The target is the RNA polymerase sigma subunit SigV from Kribbella.

Target sequence: MKSSAESEYVEFVTHHADRLCRTAYLLCGDWRRAEDATQEALIRLYRVWPRIQRKGGIGAYARKVVVSTTLDALRPRSSREVVGGSAYFTAAADPADPIGLAESRLVIVRALAQLPPRQRACVVLRYFDELSVDETAATLGCRPGTVKSQTTRALDRLRAELAPSELSDFAGHGG

Starting minibinder sequence: MSQEEAVKEAEKEFDELFKKGKITLSKIFAVISKLKEKMENAEKYNALAIFTPDGRFKILLIKR

This is the structural model for those sequences.
């Protein structure tokens, strides 16, 4: 029995699952889909956990799995079935904050929904998850120059749609 | 049902499923769905199943 390795897995998940879910939520706008993507990623991580060296790469691996799973689920099922674009942003308002934070979160999520998925992923990873350009590029499997240009375009669109306080809240709640 | 009671029920269901064989992702989703149907304030939480070395699943509740 490898109880110390699996205790480390449980500790990792306990400390990281919240942010992983929130990253997925910002990418897809749907808590149920975000939860499912996170659950799948945690199972994949568990299966490989015994073989992973204890380096600072475990968080990056988990994030990459969550992000790729979430973005893959956003792709239209056009190879099998076509679904309209509005369908993936039918999530209801968050009743946990009916006065203030839920309204801000909905505005941010709606603004993010206006972005192409890669632009959205770039700005979420850069500013909510506070990743560097290089870390973002590695997570998305693209070049750093692409991250830079997509992030700039995303921020320009968000500035046009959000009040400065709303944009600051998004960028400041990476934690 | 209280969150504590619902979590205990889900963990027992996982224990029974594990005794019968391997637990698939679809079975995990089914147990989580039942948990959230019974749990108070379910819409305020994400629920994740974590497999532990003693052959048990634990439920991690994360506030949305």
């Amino acid at each position: 029995m490898k109880s110390s390795a699996e205790s480390e897995y449980v500790e990792f998940v306990t400390h990281h699952a919240d942010r992983l879910c929130r990253t997925a939520y910002l990418l897809c706008g749907d808590w149920r889909r975000a939860e499912d993507a996170t659950q799948e990623a945690l199972i994949r991580l568990y299966r490989v956990w015994p073989r992973i060296q204890r380096k600072g790469g475990i968080g990056a691996y988990a994030r990459k799995v969550v992000v790729s799973t979430t973005l893959d689920a956003l792709r239209p099922r056009s190879s099998r079935e076509v679904v309209g674009g509005s369908a993936y942003f039918t999530a209801a308002a968050d009743p946990a904050d009916p006065i203030g934070l839920a309204e801000s979160r909905l505005v941010i999520v709606r603004a993010l929904a206006q972005l192409p998925p890669r632009q959205r992923a770039c700005v979420v990873l850069r500013y909510f998850d506070e990743l560097s350009v290089d870390e973002t590029a590695a997570t998305l499997g693209c070049r750093p120059g692409t991250v830079k240009s997509q992030t700039t375009r995303a921020l320009d669109r968000l500035r046009a749609e959000l009040a400065p306080s709303e944009l600051s809240d998004f960028a400041g709640h990476g934690g | 049902m209280s969150q504590e009671e619902a979590v205990k029920e889900a963990e027992k269901e996982f224990d029974e499923l594990f005794k019968k064989g391997k637990i698939t992702l679809s079975k995990i989703f089914a147990v989580i769905s039942k948990l959230k149907e019974k749990m108070e304030n379910a819409e305020k939480y994400n629920a994740l199943a974590i497999f532990t070395p003693d052959g048990r699943f634990k439920i991690l509740l994360i506030k949305r």

All structures and binding effects described here were computed, and none were measured.

Candidate 1 combined I28E, I32K and I62L, which together were predicted to impair binding severely. In the parent, the binder's second helix laid I28 against target Q39 and I43, with I32 just reaching target E35, while I62 on the second strand rested on target A17 and D18. The candidate could not be placed reliably on the target. A charge next to the hydrophobic target I43 may have been costly, but the mutations were not tested separately.

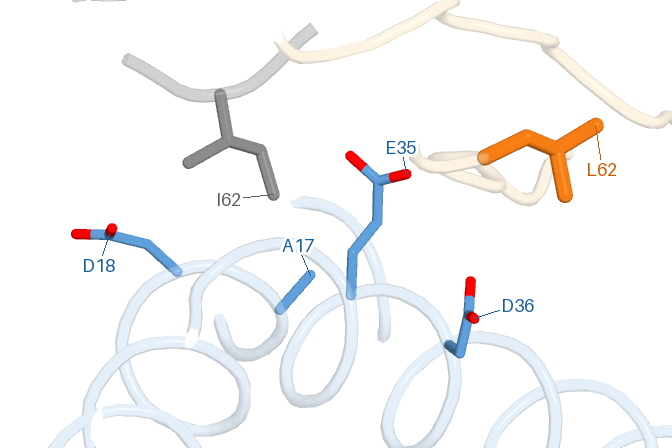
I62L overlaid on the parent's pose with target A17, D18, E35 and D36; in the close-ups, the old side chain is gray, the new one orange and target residues blue. Dashes in these pictures mark polar contacts in a single prediction; the description keeps to bonds found in a majority of the models.

Candidate 2 carried F51L alone and was computed to be favorable, so it became the parent. Both phenylalanine and leucine at this position on the binder's first strand lay against target Y46. The unchanged contact did not explain the gain, though the more compact leucine may have fitted the tyrosine ring more comfortably.

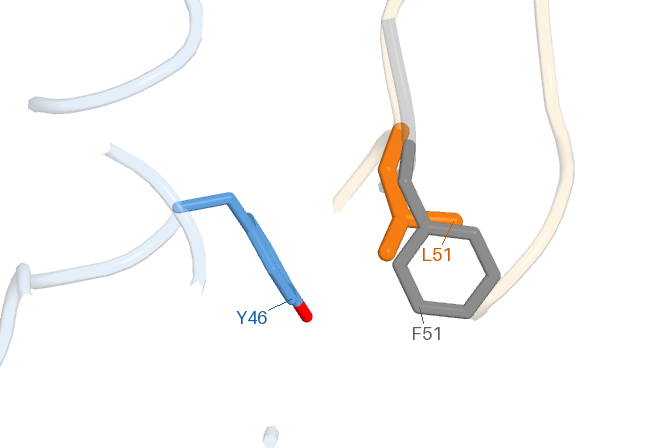
F51L with target Y46.

E43F, I50D and L60R, in candidate 3, were computed to be strongly unfavorable. The parent's loop residue E43 had touched target A96, I50 had covered target V13, and L60 had grazed target V13, T14 and A17. No dependable binding arrangement emerged for the candidate. Two hydrophobic strand residues facing the same valine had become charged, and the cost of shielding those charges from water was a plausible cause.

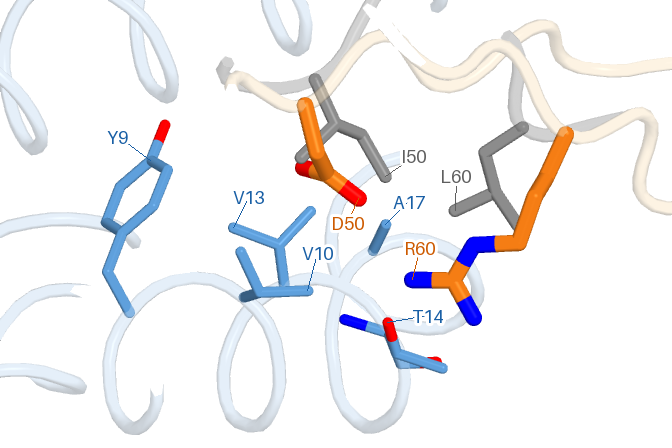
I50D and L60R overlaid on the parent's pose, with target Y9, V10, V13, T14 and A17.

Candidate 4 introduced I32V, I50L and K63R, a set predicted to impair binding. Binder V32 only brushed target E35 and Q39, L50 reached target Y9 as well as V13, and R63 kept the backbone hydrogen bond that K63 had made to target R22. The mutations were conservative and no contact was lost, so the contacts left the decline unexplained.

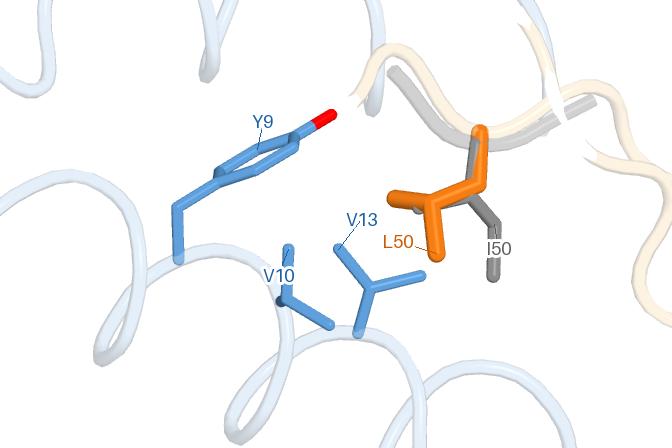
I50L with target Y9, V10 and V13.

For candidate 5, with L25S and L48P, the prediction was a large loss of binding. Binder L25 had leaned on target E40, and L48 had sat against target T38, Q39 and L42. The candidate's position on the target was uncertain. Serine offers little nonpolar surface, and proline lacks the backbone NH used in strand pairing, so it may have distorted the first strand just where neighboring A49 hydrogen-bonded to target Q39.

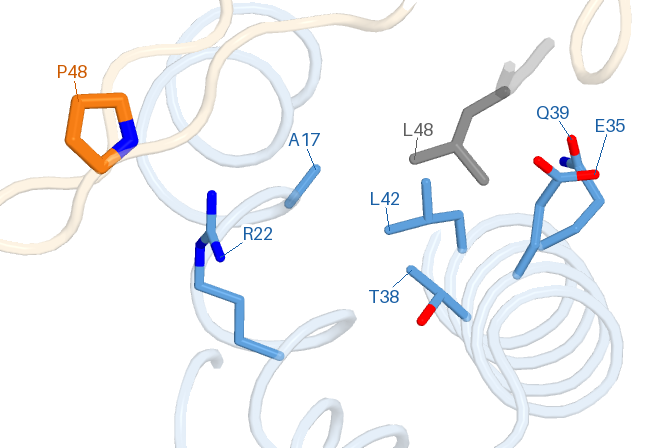
L48P overlaid on the parent's pose, with target A17, R22, E35, T38, Q39 and L42.

Candidate 6 paired F18I with L48F and was predicted to improve binding; both mutations were carried forward. Position 18, in the binder's first helix, had no consistent contact with the target before or after. F48 kept the leucine's contacts with target T38, Q39 and L42 and extended to A17, C21 and E35. The larger ring appeared to fill the space between these target helices more completely. That made L48F the likelier contributor, although F18I could have acted through the binder's fold.

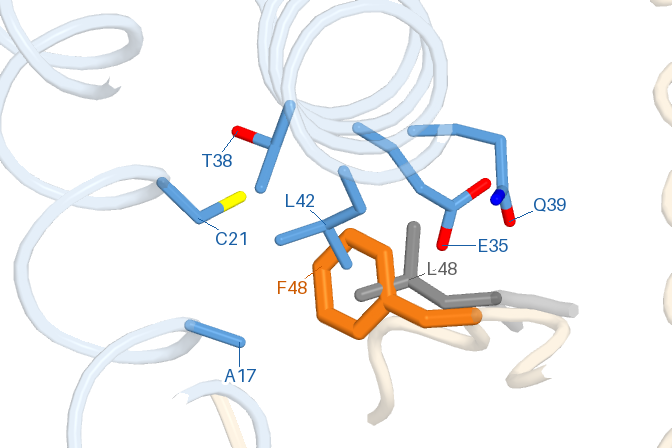
L48F with target A17, C21, E35, T38, Q39 and L42.

Candidate 7, the single mutation F29L, was computed to be about neutral, and the parent was retained. Leucine lay against target D36 and Q39 just as phenylalanine had, and nearby binder I32 gained contact with Q39. This position on the second helix seemed not to need an aromatic ring, perhaps because either side chain could cover the nonpolar portions of these polar target residues.

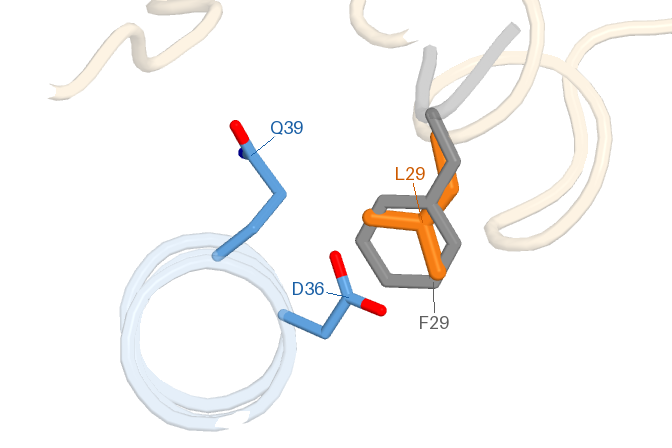
F29L with target D36 and Q39.

Candidate 8 brought together F29M and F48N, which were predicted to impair binding greatly. No trustworthy complex was obtained, leaving it unclear what became of binder position 29's contacts with target D36 and Q39, or of position 48's site around target A17, C21 and L42. Since position 29 had tolerated another aliphatic residue, the more likely problem was the small, polar asparagine in a space that the ring had filled.

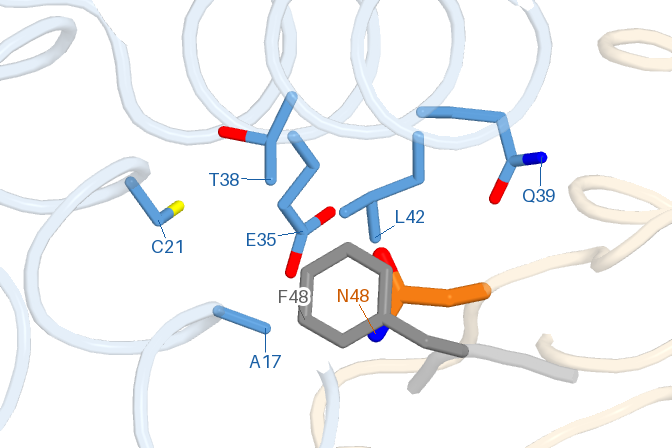
F48N with target A17, C21, E35, T38, Q39 and L42.

The mutations in candidate 9 were E40P, N46M and I62K. They were computed to be favorable, and this design became the parent. Binder loop position 40 had no lasting target contact as either residue. On the first strand, N46 had touched target W31 and E35, while M46 also reached D18, C21 and R22, plausibly because its long, flexible side chain could follow that surface. K62 gave up the isoleucine's contact with target A17, stayed against D18 and hydrogen-bonded to the backbone of target T14. Its positive charge may also have suited the acidic D18. Elsewhere, binder L60 settled against target V13 and T14, and binder A47 lost its backbone hydrogen bond to target E35. The gain could not be assigned to any one mutation.

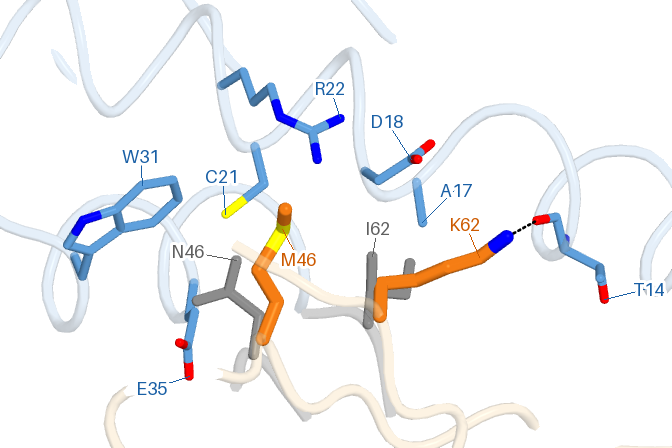
N46M and I62K with target T14, A17, D18, C21, R22, W31 and E35.

Candidate 10 contained I32S, F48I and L51V, and the computed effect was highly unfavorable. In the parent, I32 had only skimmed target Q39, but F48 had spanned target A17, C21, E35, T38 and L42, and L51 had met target Y46. The candidate had no well-defined placement. All three side chains had shrunk, so the loss of nonpolar bulk along the first strand was a reasonable suspect.

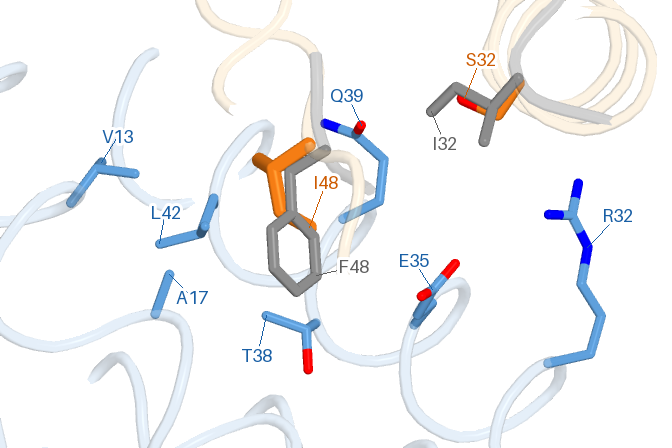
F48I and I32S with target V13, A17, R32, E35, T38, Q39 and L42.

With L51S and R64Y, candidate 11 was predicted to impair binding. Binder S51 still touched target Y46, though with less nonpolar surface to offer. At the binder's C-terminus, R64 had rested on target W31, formed a salt bridge with E35 and made a backbone hydrogen bond to R105. Y64 touched target W31, E35 and A96 and hydrogen-bonded to E35, but both the charge pairing and the bond to R105 were gone. Either mutation could have accounted for the decline.

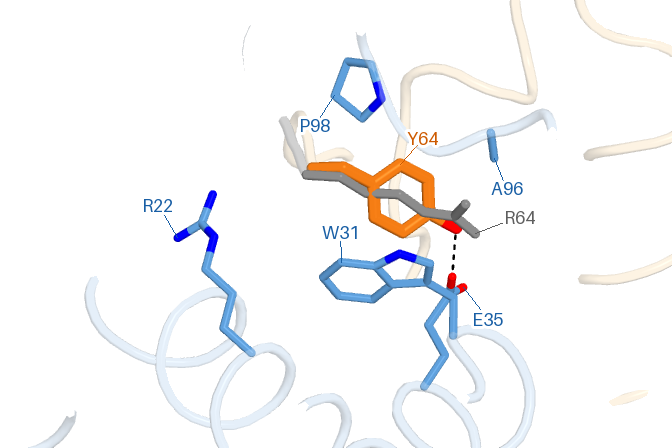
R64Y with target R22, W31, E35, A96 and P98.

Candidate 12 made the mutations F29W, L51F and K62G, which were computed to be unfavorable. Binder W29 added target E35 to the existing contacts with D36 and Q39. F51 remained against target Y46, but it reversed the favorable mutation of candidate 2. G62, with no side chain, lost the hydrogen bond to target T14 and hardly reached D18. Any benefit from the larger tryptophan was probably outweighed at the other two positions.

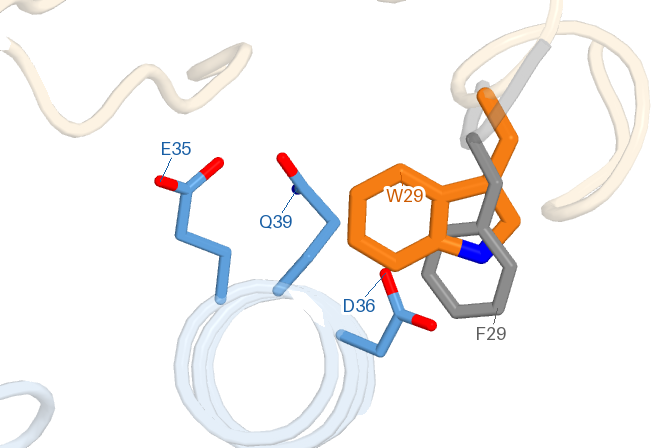
F29W with target E35, D36 and Q39.

M46F, F48I and F57M made up candidate 13 and were predicted to impair binding sharply. Binder F46 kept target D18, C21 and E35 and gained A17, but lost R22 and W31. I48 touched only target T38 and Q39, leaving the ring's contacts with A17, C21, E35 and L42 behind. On the second strand, M57 did not maintain the contact that F57 had made with target I43. Binder A47 regained its backbone hydrogen bond to target E35, while L60 drew away from target T14. The restored bond apparently could not offset the poorer hydrophobic fit.

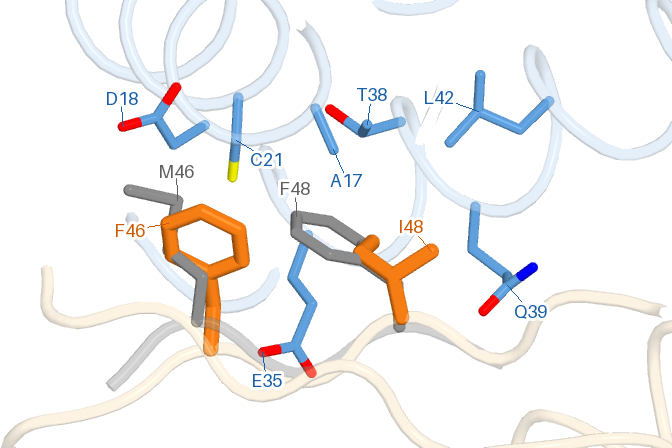
M46F and F48I with target A17, D18, C21, E35, T38, Q39 and L42.

Candidate 14 was limited to F48I and L51V, a pair computed to be very unfavorable. Binder V51 stayed against target Y46, while I48 again reached only target T38 and Q39. Binder M46 gained target A17 but lost R22 and W31, and binder K63 lost its backbone hydrogen bond to R22. This suggested that the ring at position 48 also helped hold its neighbors in place. Every candidate with F48I fared much worse in the predictions, although the mutation was never tried alone.

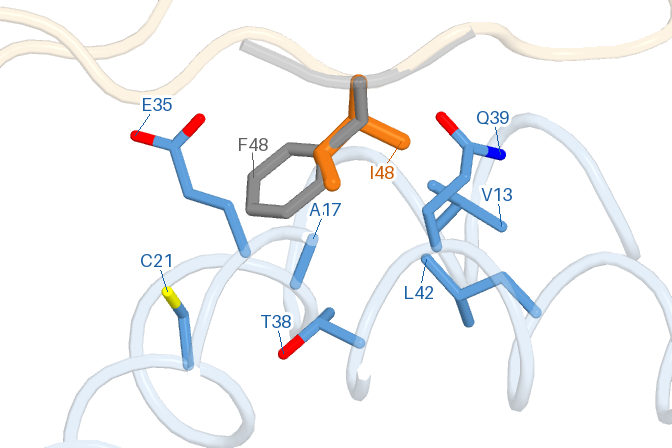
F48I with target V13, A17, C21, E35, T38, Q39 and L42.

In candidate 15, K62R left predicted binding essentially unchanged and was not adopted. Arginine reproduced the lysine's hydrogen bond to the backbone of target T14 and its contact with D18. Binder M46 lost touch with target R22, and binder L60 with target V13, at no evident net cost. Either long, positively charged side chain seemed to suit this site.

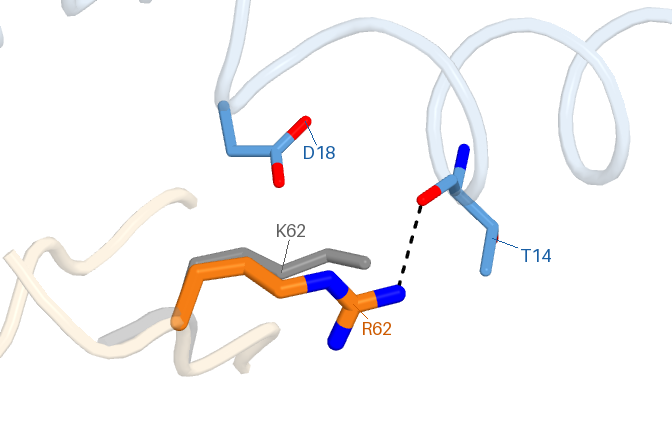
K62R with target T14 and D18.

Candidate 16 combined L25V, F48A and I50Q, which were predicted to impair binding heavily. The parent's L25 had lain against target E40 and its I50 against target V13, with F48 filling the site around target A17, C21 and L42. Where the candidate would sit could not be established. Alanine would leave that site largely empty, and glutamine would put a polar amide against a valine, so both may have contributed.

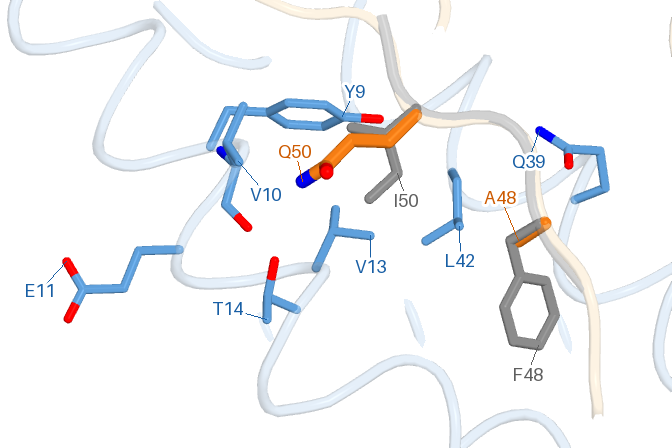
F48A and I50Q overlaid on the parent's pose, with target Y9, V10, E11, V13, T14, Q39 and L42.

The best design overall was candidate 9, which carried F18I, E40P, N46M, L48F, F51L and I62K. Its interface was modelled with confidence, and it was predicted to bind far better than the starting design.

Final sequence: MSQEEAVKEAEKEFDELIKKGKITLSKIFAVISKLKEKMPNAEKYMAFAILTPDGRFKILLKKR

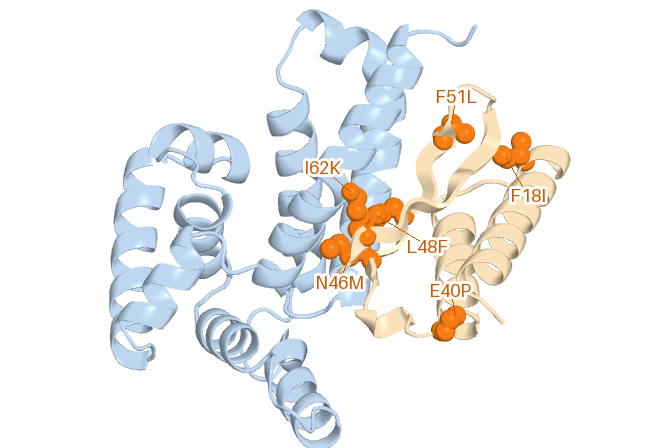
The final complex, with the target in pale blue, the binder in pale orange and the side chains that differ from the start as orange spheres.

Overall, the predictions favored a binder that laid a hydrophobic strand against the target's helices. Its center was a phenylalanine at position 48, between target A17, C21, E35, T38 and L42. Around it, the favored residues were methionine at 46 reaching target C21 and W31, nonpolar I50 and L60 over target V13, and leucine rather than phenylalanine at 51 against target Y46. Binder I28 and F57 covered target I43, L25 met target E40, and either phenylalanine or leucine served at 29 beside target D36 and Q39.

Toward the edge of the interface, the predictions favored lysine or arginine at binder position 62, near target T14 and D18. The best design also kept salt bridges from binder K36 and R64 to target E35, along with backbone hydrogen bonds from binder A49, K63 and R64 to target Q39, R22 and R105, respectively. The changes to avoid, all inferred from combined mutations, were a smaller or polar residue or a proline at 48, charged or polar residues facing target V13 or I43, a shorter side chain at 51, and loss of the positive side chains at 62 and 64.